A tyrosine on one of the target's helices, flanked by leucine, valine and isoleucine side chains, is the landmark of this site. Nearby, a set of strands offers more nonpolar surface, edged with charged residues. The target comes from a probable endolytic peptidoglycan transglycosylase, RlpA, of Ignavibacteria, and the binder is a 69-residue, three-helix miniprotein. All structures here are models, and every effect on binding is a prediction drawn from them.

Target sequence: MLTGFSVENPKAKTDESSLKTKPAKDVKNAELVRKYSSILEFTLFKEAKVTWYGPGFHGRKSASGAIYDQEKLTCAHRSLPFGTLLRVTNKSNGKSVIVKVTDRGPVGRSLELDLSKAAARELDMLYAGVARVTIEKVKVNGFNTPILTVF

Starting binder sequence: QMSLAEELEERADELIEAGDDPEIIDILRDWIIFLRIAAMNAPDEEEAERIEEIRERLAERLEYVEARQ

Computed backbone of the complex, before any changes:
Amino acid sequence: MLTGFSVENPKAKTDESSLKTKPAKDVKNAELVRKYSSILEFTLFKEAKVTWYGPGFHGRKSASGAIYDQEKLTCAHRSLPFGTLLRVTNKSNGKSVIVKVTDRGPVGRSLELDLSKAAARELDMLYAGVARVTIEKVKVNGFNTPILTVF
Amino acid sequence: QMSLAEELEERADELIEAGDDPEIIDILRDWIIFLRIAAMNAPDEEEAERIEEIRERLAERLEYVEARQ
């Protein structure tokens, strides 16, 4: 009974792309990725035109009962639940903002949202008054950390 | 007992110190958005301002990293 083995193959290695040990930083980064990836989900809601509140609305009571503060990141929508979080992206410049639905409107169907002044400023659309946008619903996913379950 | 802002700052510091690996940069982008949401839901204005300062630090880090690409 023979124990035979080993067939020699021609060398096929290319050289010094050698195996690399992971630096300690790369191990920490892999842990961070596992810990913090997928904290947000974005789901396409609509592509549409939006505008922003005109002057004179600051301080008025919105349909949700919240006081409209033009410096807060809020919007009006005809039917989305109050408290809904949206990411609004201006298609002309790629700028984005997160807003919370706090109010009803706009009237008519040509516009999907009335943005707060602060939100329109972040989209760089104050001067134009109207922008074409992508609107996404935002969900915050929980982790294994108690702090994130509050949202 | 740490406040919401203190816990978020600790995690943000981890991300800033992690460097510029592409996967970390993707997490930075999501965390900047998440911190805006967290500030919007903070229990009071002082906490919201602290969270917004953290978000600004991450936004500055992202700008720095992207300028080097």
């Amino acid at each position: 009974m023979l124990t035979g083995f080993s067939v020699e193959n021609p060398k096929a290695k290319t050289d010094e792309s050698s195996l690399k040990t992971k630096p300690a930083k790369d191990v920490k980064n892999a842990e961070l990725v596992r810990k913090y990836s997928s904290i947000l989900e974005f789901t396409l809601f609509k592509e549409a035109k939006v505008t922003w509140y005109g002057p004179g609305f600051h301080g008025r009571k919105s349909a949700s009962g919240a006081i409209y503060d033009q410096e807060k990141l809020t919007c009006a929508h005809r039917s989305l639940p109050f408290g809904t979080l949206l990411r609004v992206t201006n298609k002309s410049n790629g700028k984005s903002v997160i807003v919370k639905v706090t109010d009803r409107g706009p009237v008519g169907r040509s516009l999907e949202l009335d943005l707060s002044k602060a939100a329109a400023r972040e989209l760089d659309m104050l001067y134009a008054g109207v922008a074409r946008v992508t609107i996404e619903k935002v969900k915050v996913n929980g982790f294994n950390t108690p702090i994130l379950t509050v949202f | 007992q740490m406040s919401l802002a203190e816990e978020l700052e600790e995690r943000a510091d981890e991300l800033i110190e992690a460097g510029d690996d592409p996967e970390i940069i993707d997490i930075l982008r999501d965390w900047i958005i998440f911190l805006r949401i967290a500030a919007m839901n903070a229990p009071d204005e002082e906490e919201a301002e602290r969270i917004e300062e953290i978000r600004e630090r991450l936004a500055e880090r992202l700008e720095y990293v992207e300028a080097r690409q």

At the start, the binder's first two helices meet around that tyrosine, target Tyr36, and the second continues across target Leu40, Ile98 and Leu73. Each design mutates the parent sequence, meaning the best one so far, and is compared with it.

## Design 1: position 66

Glu66Arg raises predicted affinity sharply. The position lies on the third helix, and neither side chain has a lasting contact with the target. The pose shifts, however: binder Leu8 now rests on target Ile39, binder Leu15 reaches target Leu32 and Val33, and binder Asp21 moves away from the like-charged target Asp26. These changes may contribute, but the contacts do not explain how a remote charge reversal brings them about. Arg66 enters the parent sequence.

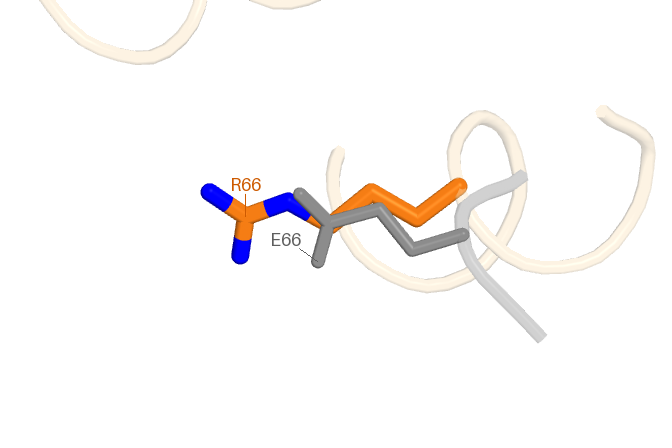
Glu66Arg, with the old binder laid onto the new pose, the old side chain gray and the new one orange; target residues, blue in close-ups, are too distant to be drawn here. Only one of the repeated predictions is pictured each time, with dashes for its possible hydrogen bonds; the description keeps to bonds found in a majority of the models.

## Design 2: positions 15, 18 and 37

With Leu15Phe + Ala18Val + Ile37Val, predicted affinity falls. On the first helix, Phe15 keeps target Tyr36 but loses Leu32 and Val33, while Val18 adds target Leu32. On the second, Val37 still meets target Leu73 and Ile98 but no longer reaches Val99 or Phe151. Thinner nonpolar packing at 15 and 37 is a plausible cause, though the pose also moves and no mutation can be singled out. The parent sequence stands.

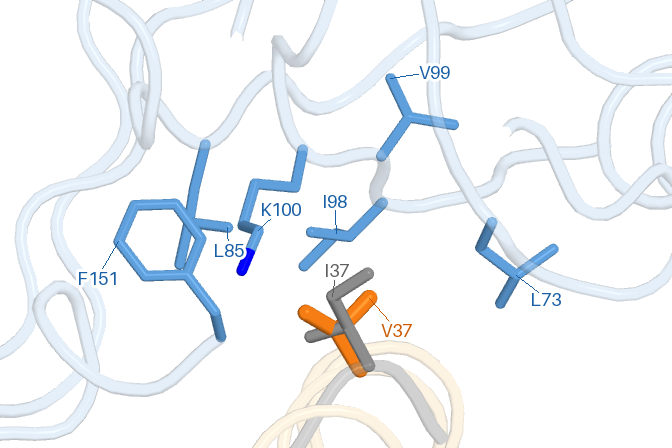
Ile37Val beside target Leu73, Leu85, Ile98, Val99, Lys100 and Phe151.

## Design 3: position 40

Met40Ala is expected to hurt binding. From the far end of the second helix, methionine lies against Lys72 and Leu73 in a target loop, whereas alanine only grazes Lys72. A long, flexible side chain probably covers nonpolar surface that a methyl group leaves exposed. Met40 stays.

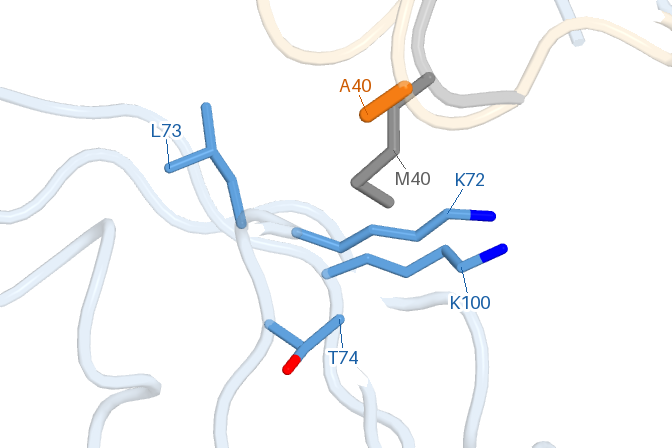
Met40Ala near target Lys72, Leu73, Thr74 and Lys100.

## Design 4: position 27

Ile27Leu leaves predicted affinity essentially level. Early in the second helix, isoleucine contacts target Val33 and Ser37; leucine keeps Ser37 and trades Val33 for Tyr36. The two have similar volume and hydrophobicity, so either seems able to fill the space against this target helix. The parent sequence keeps Ile27.

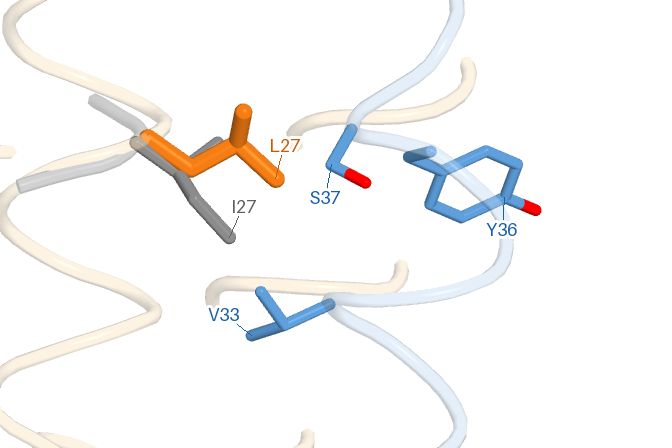
Ile27Leu against target Val33, Tyr36 and Ser37.

## Design 5: positions 7, 36 and 41

Predicted affinity falls steeply with Glu7Ile + Arg36Tyr + Asn41Met. Tyr36 on the binder's second helix retains target Leu73 but cannot replace arginine's salt bridge to target Glu122. Met41 gives up asparagine's hydrogen bond to target Lys100 and its contact with Phe151. Position 7 only skims the target before and after. The lost polar pairings are likely contributors, although the combined mutations and a shifted pose prevent a firm assignment. None is kept.

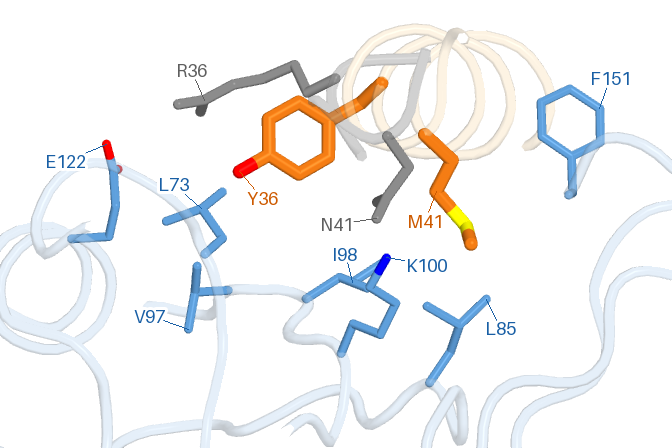
Arg36Tyr and Asn41Met among target residues including Leu73, Lys100, Glu122 and Phe151.

## Design 6: position 17

Glu17Tyr is expected to hurt binding badly. Both side chains, late in the first helix, merely brush target Lys25, so direct contacts do not account for the result. The pose changes, separating binder Leu8 from target Ile39 and binder Leu15 from target Leu32 and Val33. As at position 66, a residue with almost no interface role appears to influence the modelled docking. Glu17 remains.

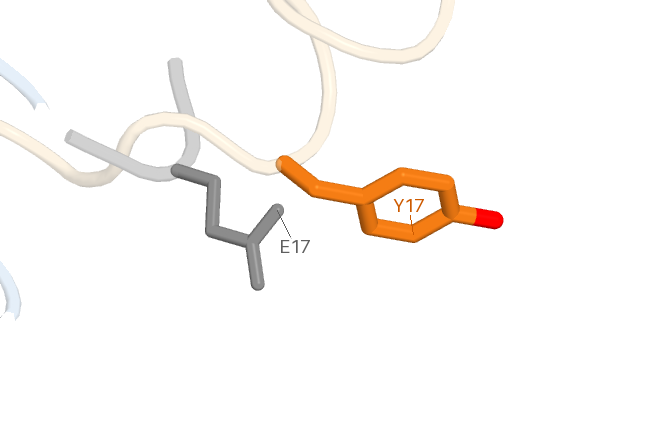
Glu17Tyr, with no target residue near enough to be drawn.

## Design 7: position 11

Arg11Lys makes little difference to predicted affinity. Arginine on the first helix lies against target Tyr36 and Phe143; lysine keeps both and adds Ile39. Each has a long aliphatic stem suited to resting on aromatic rings, which may explain the even exchange. The parent sequence is unchanged.

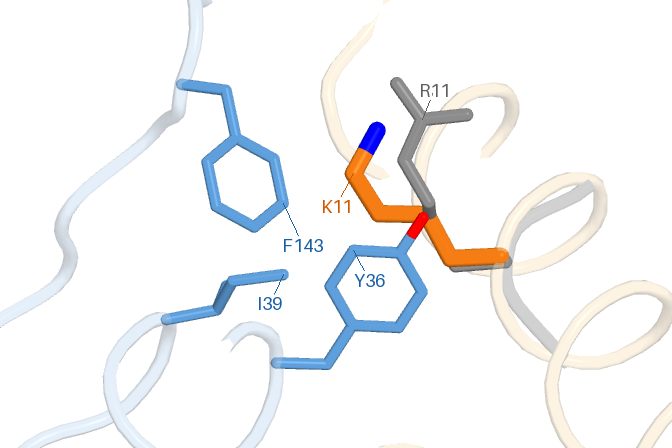
Arg11Lys alongside target Tyr36, Ile39 and Phe143.

## Design 8: position 27

Under Ile27Ala, predicted affinity falls a long way. Isoleucine sits firmly against target Val33 and Ser37, but alanine hardly reaches them or Tyr36. The pose shifts, and binder Leu8 and Leu15 again lose packing. Since leucine is tolerated here, the likely requirement is nonpolar bulk more than a particular branching pattern. Ile27 is retained.

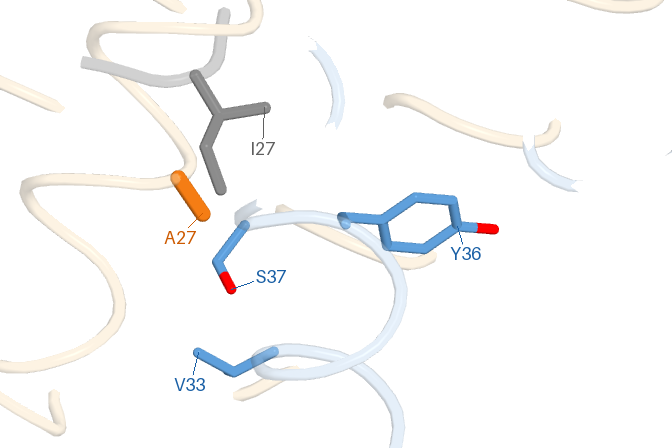
Ile27Ala facing target Val33, Tyr36 and Ser37.

## Design 9: positions 11, 18 and 36

Arg11Ala + Ala18Val + Arg36Lys holds predicted affinity about steady. Ala11 keeps target Tyr36 but loses Phe143. Val18 adds target Leu32 and a backbone hydrogen bond to Asn29. Lys36 preserves the salt bridge to target Glu122, suggesting that either positive side chain can serve, though gains and losses could be cancelling.

Binder Leu8 and Leu15 lose the same contacts as in designs 6 and 8, so that loss alone is an incomplete explanation for those falls. The parent sequence carries on as before.

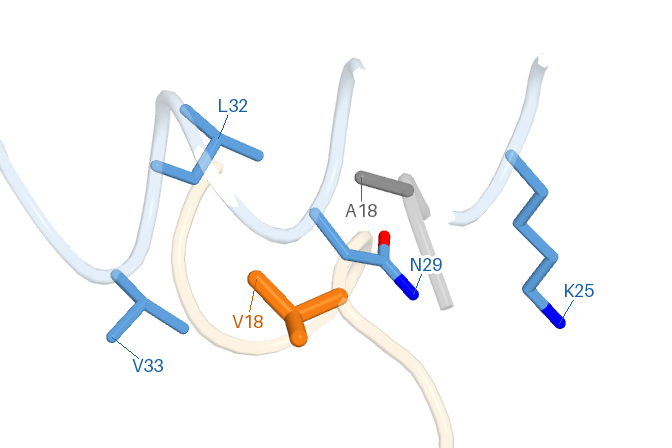
Ala18Val near target Lys25, Asn29, Leu32 and Val33.

## Design 10: positions 27, 30 and 37

With Ile27Leu + Asp30Ser + Ile37Phe, all on the second helix, predicted affinity rises. Phe37 keeps isoleucine's contacts with target Leu73, Ile98, Val99 and Phe151 and extends to Leu85 and Lys100. Ser30 stays against target Phe42 but lacks aspartate's salt bridge to Arg87, and Leu27 moves from target Val33 and Ser37 to Tyr36. Farther along, hydrogen bonds involving the backbone link binder Met40 to target Lys72 and binder Asn41 to target Leu73.

Ile27Leu is neutral alone, and fuller filling of a nonpolar pocket by Phe37 is an attractive explanation, but this design does not separate it from Ser30. All three mutations join Arg66 in the parent sequence.

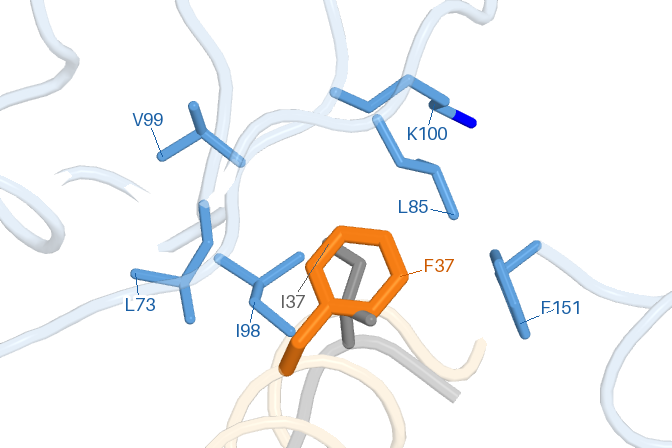
Ile37Phe amid target Leu73, Leu85, Ile98, Val99, Lys100 and Phe151.

## Design 11: position 15

Leu15Gln lowers predicted affinity. Leucine lies against target Leu32 and Tyr36, whereas glutamine contacts only Val33. Binder Glu14 also loses its hydrogen bond to target Tyr36, and binder Asp21 its bond to target Asn29. A polar amide probably suits this greasy surface poorly. Phenylalanine also loses Leu32 in design 2, hinting that shape matters too. Leu15 stays.

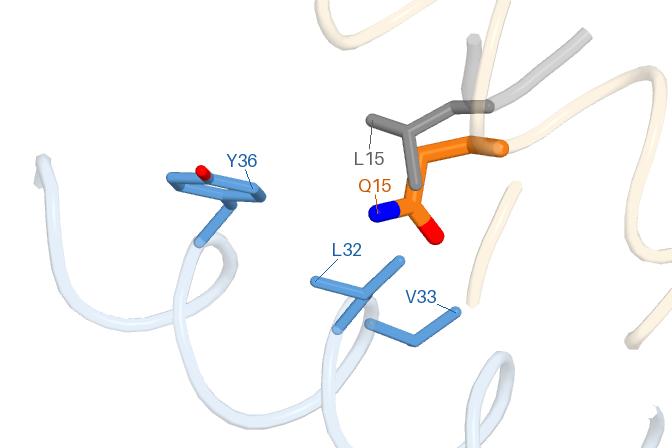
Leu15Gln next to target Leu32, Val33 and Tyr36.

## Design 12: position 37

Phe37Pro brings a large fall in predicted affinity. Proline still meets target Leu73, Ile98 and Phe151, but loses Leu85, Val99 and Lys100. The backbone hydrogen bond from binder Ala42 to target Lys72 also disappears. Proline probably underfills the pocket and, lacking a backbone NH, may strain the helix. The parent sequence keeps Phe37.

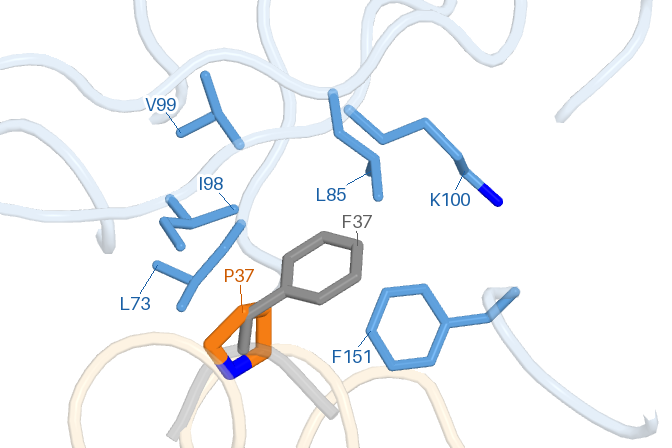
Phe37Pro among target Leu73, Leu85, Ile98, Val99, Lys100 and Phe151.

## Design 13: positions 2, 18 and 37

Met2Val + Ala18Phe + Phe37Trp is expected to hurt. Val2, near the binder's N terminus, loses a faint touch on target Thr145. Phe18 spreads over target Lys25, Lys28, Asn29 and Leu32. Trp37 gains a hydrogen bond to the backbone of target Leu73 but loses Phe151, and binder Arg36 packs less closely with target Glu122. The indole may fit less well than a phenyl ring, although the other mutations could be responsible. All three are dropped.

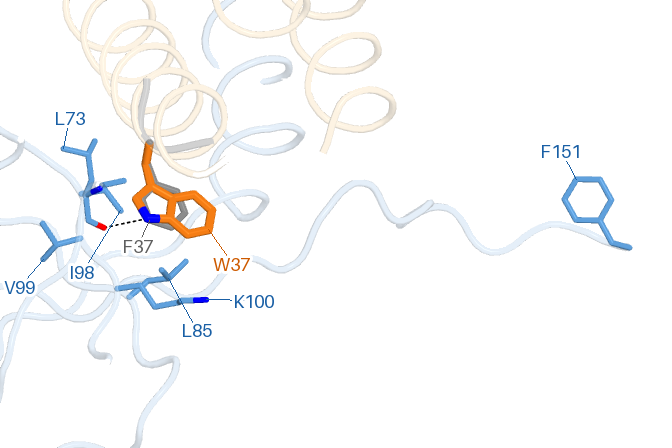
Phe37Trp with target Leu73, Leu85, Ile98, Val99, Lys100 and Phe151.

## Design 14: position 7

Predicted affinity barely moves with Glu7Met. Both side chains lean from the first helix onto Phe143 in a target loop. This contact seems to accept a charged or a nonpolar residue of similar length. Glu7 is retained.

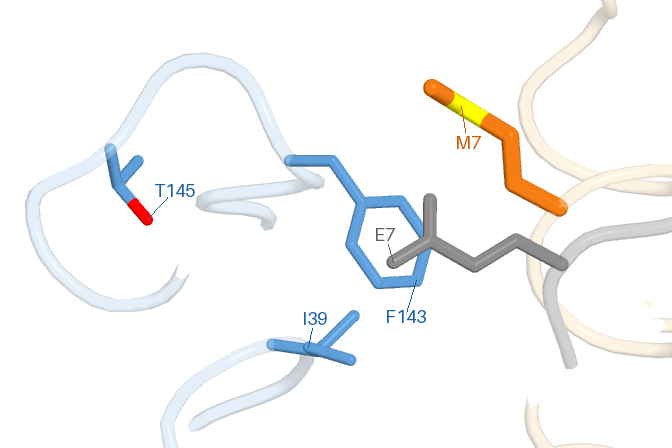
Glu7Met near target Ile39, Phe143 and Thr145.

## Design 15: position 30

Ser30Phe is expected neither to help nor to hurt appreciably. Serine contacts only target Phe42, while phenylalanine also reaches Leu40, Arg87, Ile98 and Val138. The contacts do not explain why this added coverage brings no gain, but the position evidently has room for a ring. Ser30 stays.

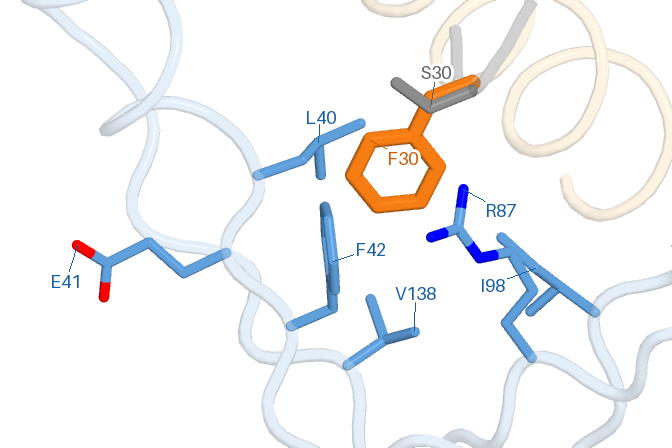
Ser30Phe beside target Leu40, Glu41, Phe42, Arg87, Ile98 and Val138.

## Design 16: positions 4, 30 and 38

Leu4Met + Ser30Gln + Ala38Thr leaves predicted affinity much the same. At the start of the first helix, Met4 trades target Thr145 and Leu148 for Val140. Gln30 keeps target Phe42, and Thr38 brushes target Val150, where alanine has no lasting contact. These modest exchanges appear to be tolerated together, and the parent sequence stands.

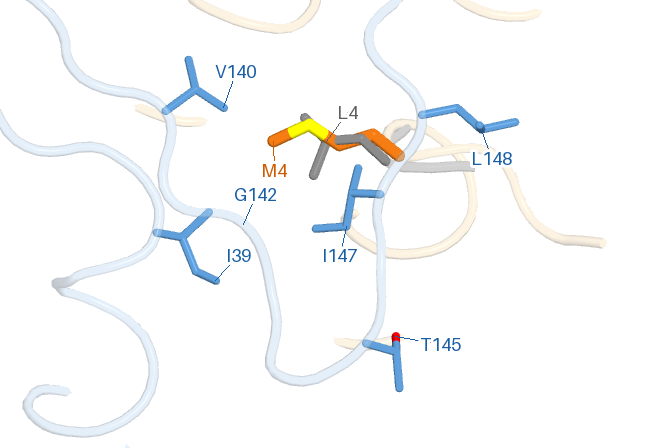
Leu4Met near target Ile39, Val140, Gly142, Thr145, Ile147 and Leu148.

## The resulting binder

The best overall is design 10, carrying Ile27Leu + Asp30Ser + Ile37Phe + Glu66Arg. Its predicted affinity is far above that of the starting binder, and its interface is modelled with confidence.

Final binder sequence: QMSLAEELEERADELIEAGDDPEIIDLLRSWIIFLRFAAMNAPDEEEAERIEEIRERLAERLEYVRARQ

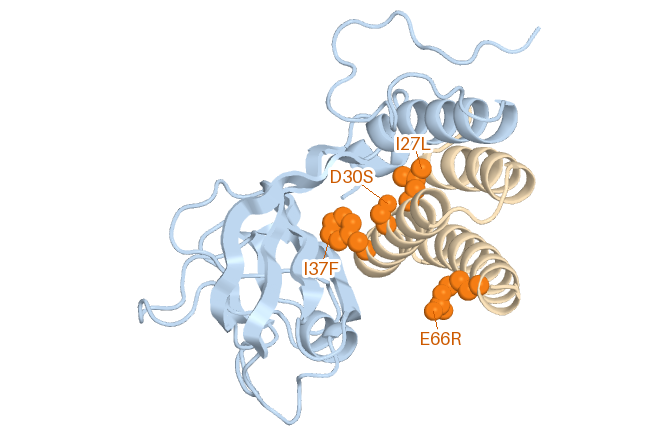
The whole final complex, with the target pale blue, the binder pale orange and side chains that differ from the start as orange spheres.

## What the predictions favor

The predictions favor nonpolar coverage of two target regions. Around the Tyr36 helix, the binder does best with leucine at 15 and leucine or isoleucine at 27. Across the strands, the preferred design places Phe37 in the pocket between target Leu73, Leu85, Ile98 and Phe151, with Met40 covering the adjoining loop. Binder Trp31, Ile33 and Phe34 complete this face, although they are never varied.

At the rim, the models favor arginine or lysine at binder position 36, opposite target Glu122, and a hydrogen-bonding asparagine at 41; both inferences rest on combined mutations. Binder positions 7, 11 and 30 appear permissive. Arg66 and Glu17 are worth keeping, for reasons their contacts do not reveal.

The substitutions to avoid, by these predictions, are alanine at 27 or 40, glutamine at 15, tyrosine at 17 and proline at 37. Valine and tryptophan at 37 are also suspect, though neither is tested alone.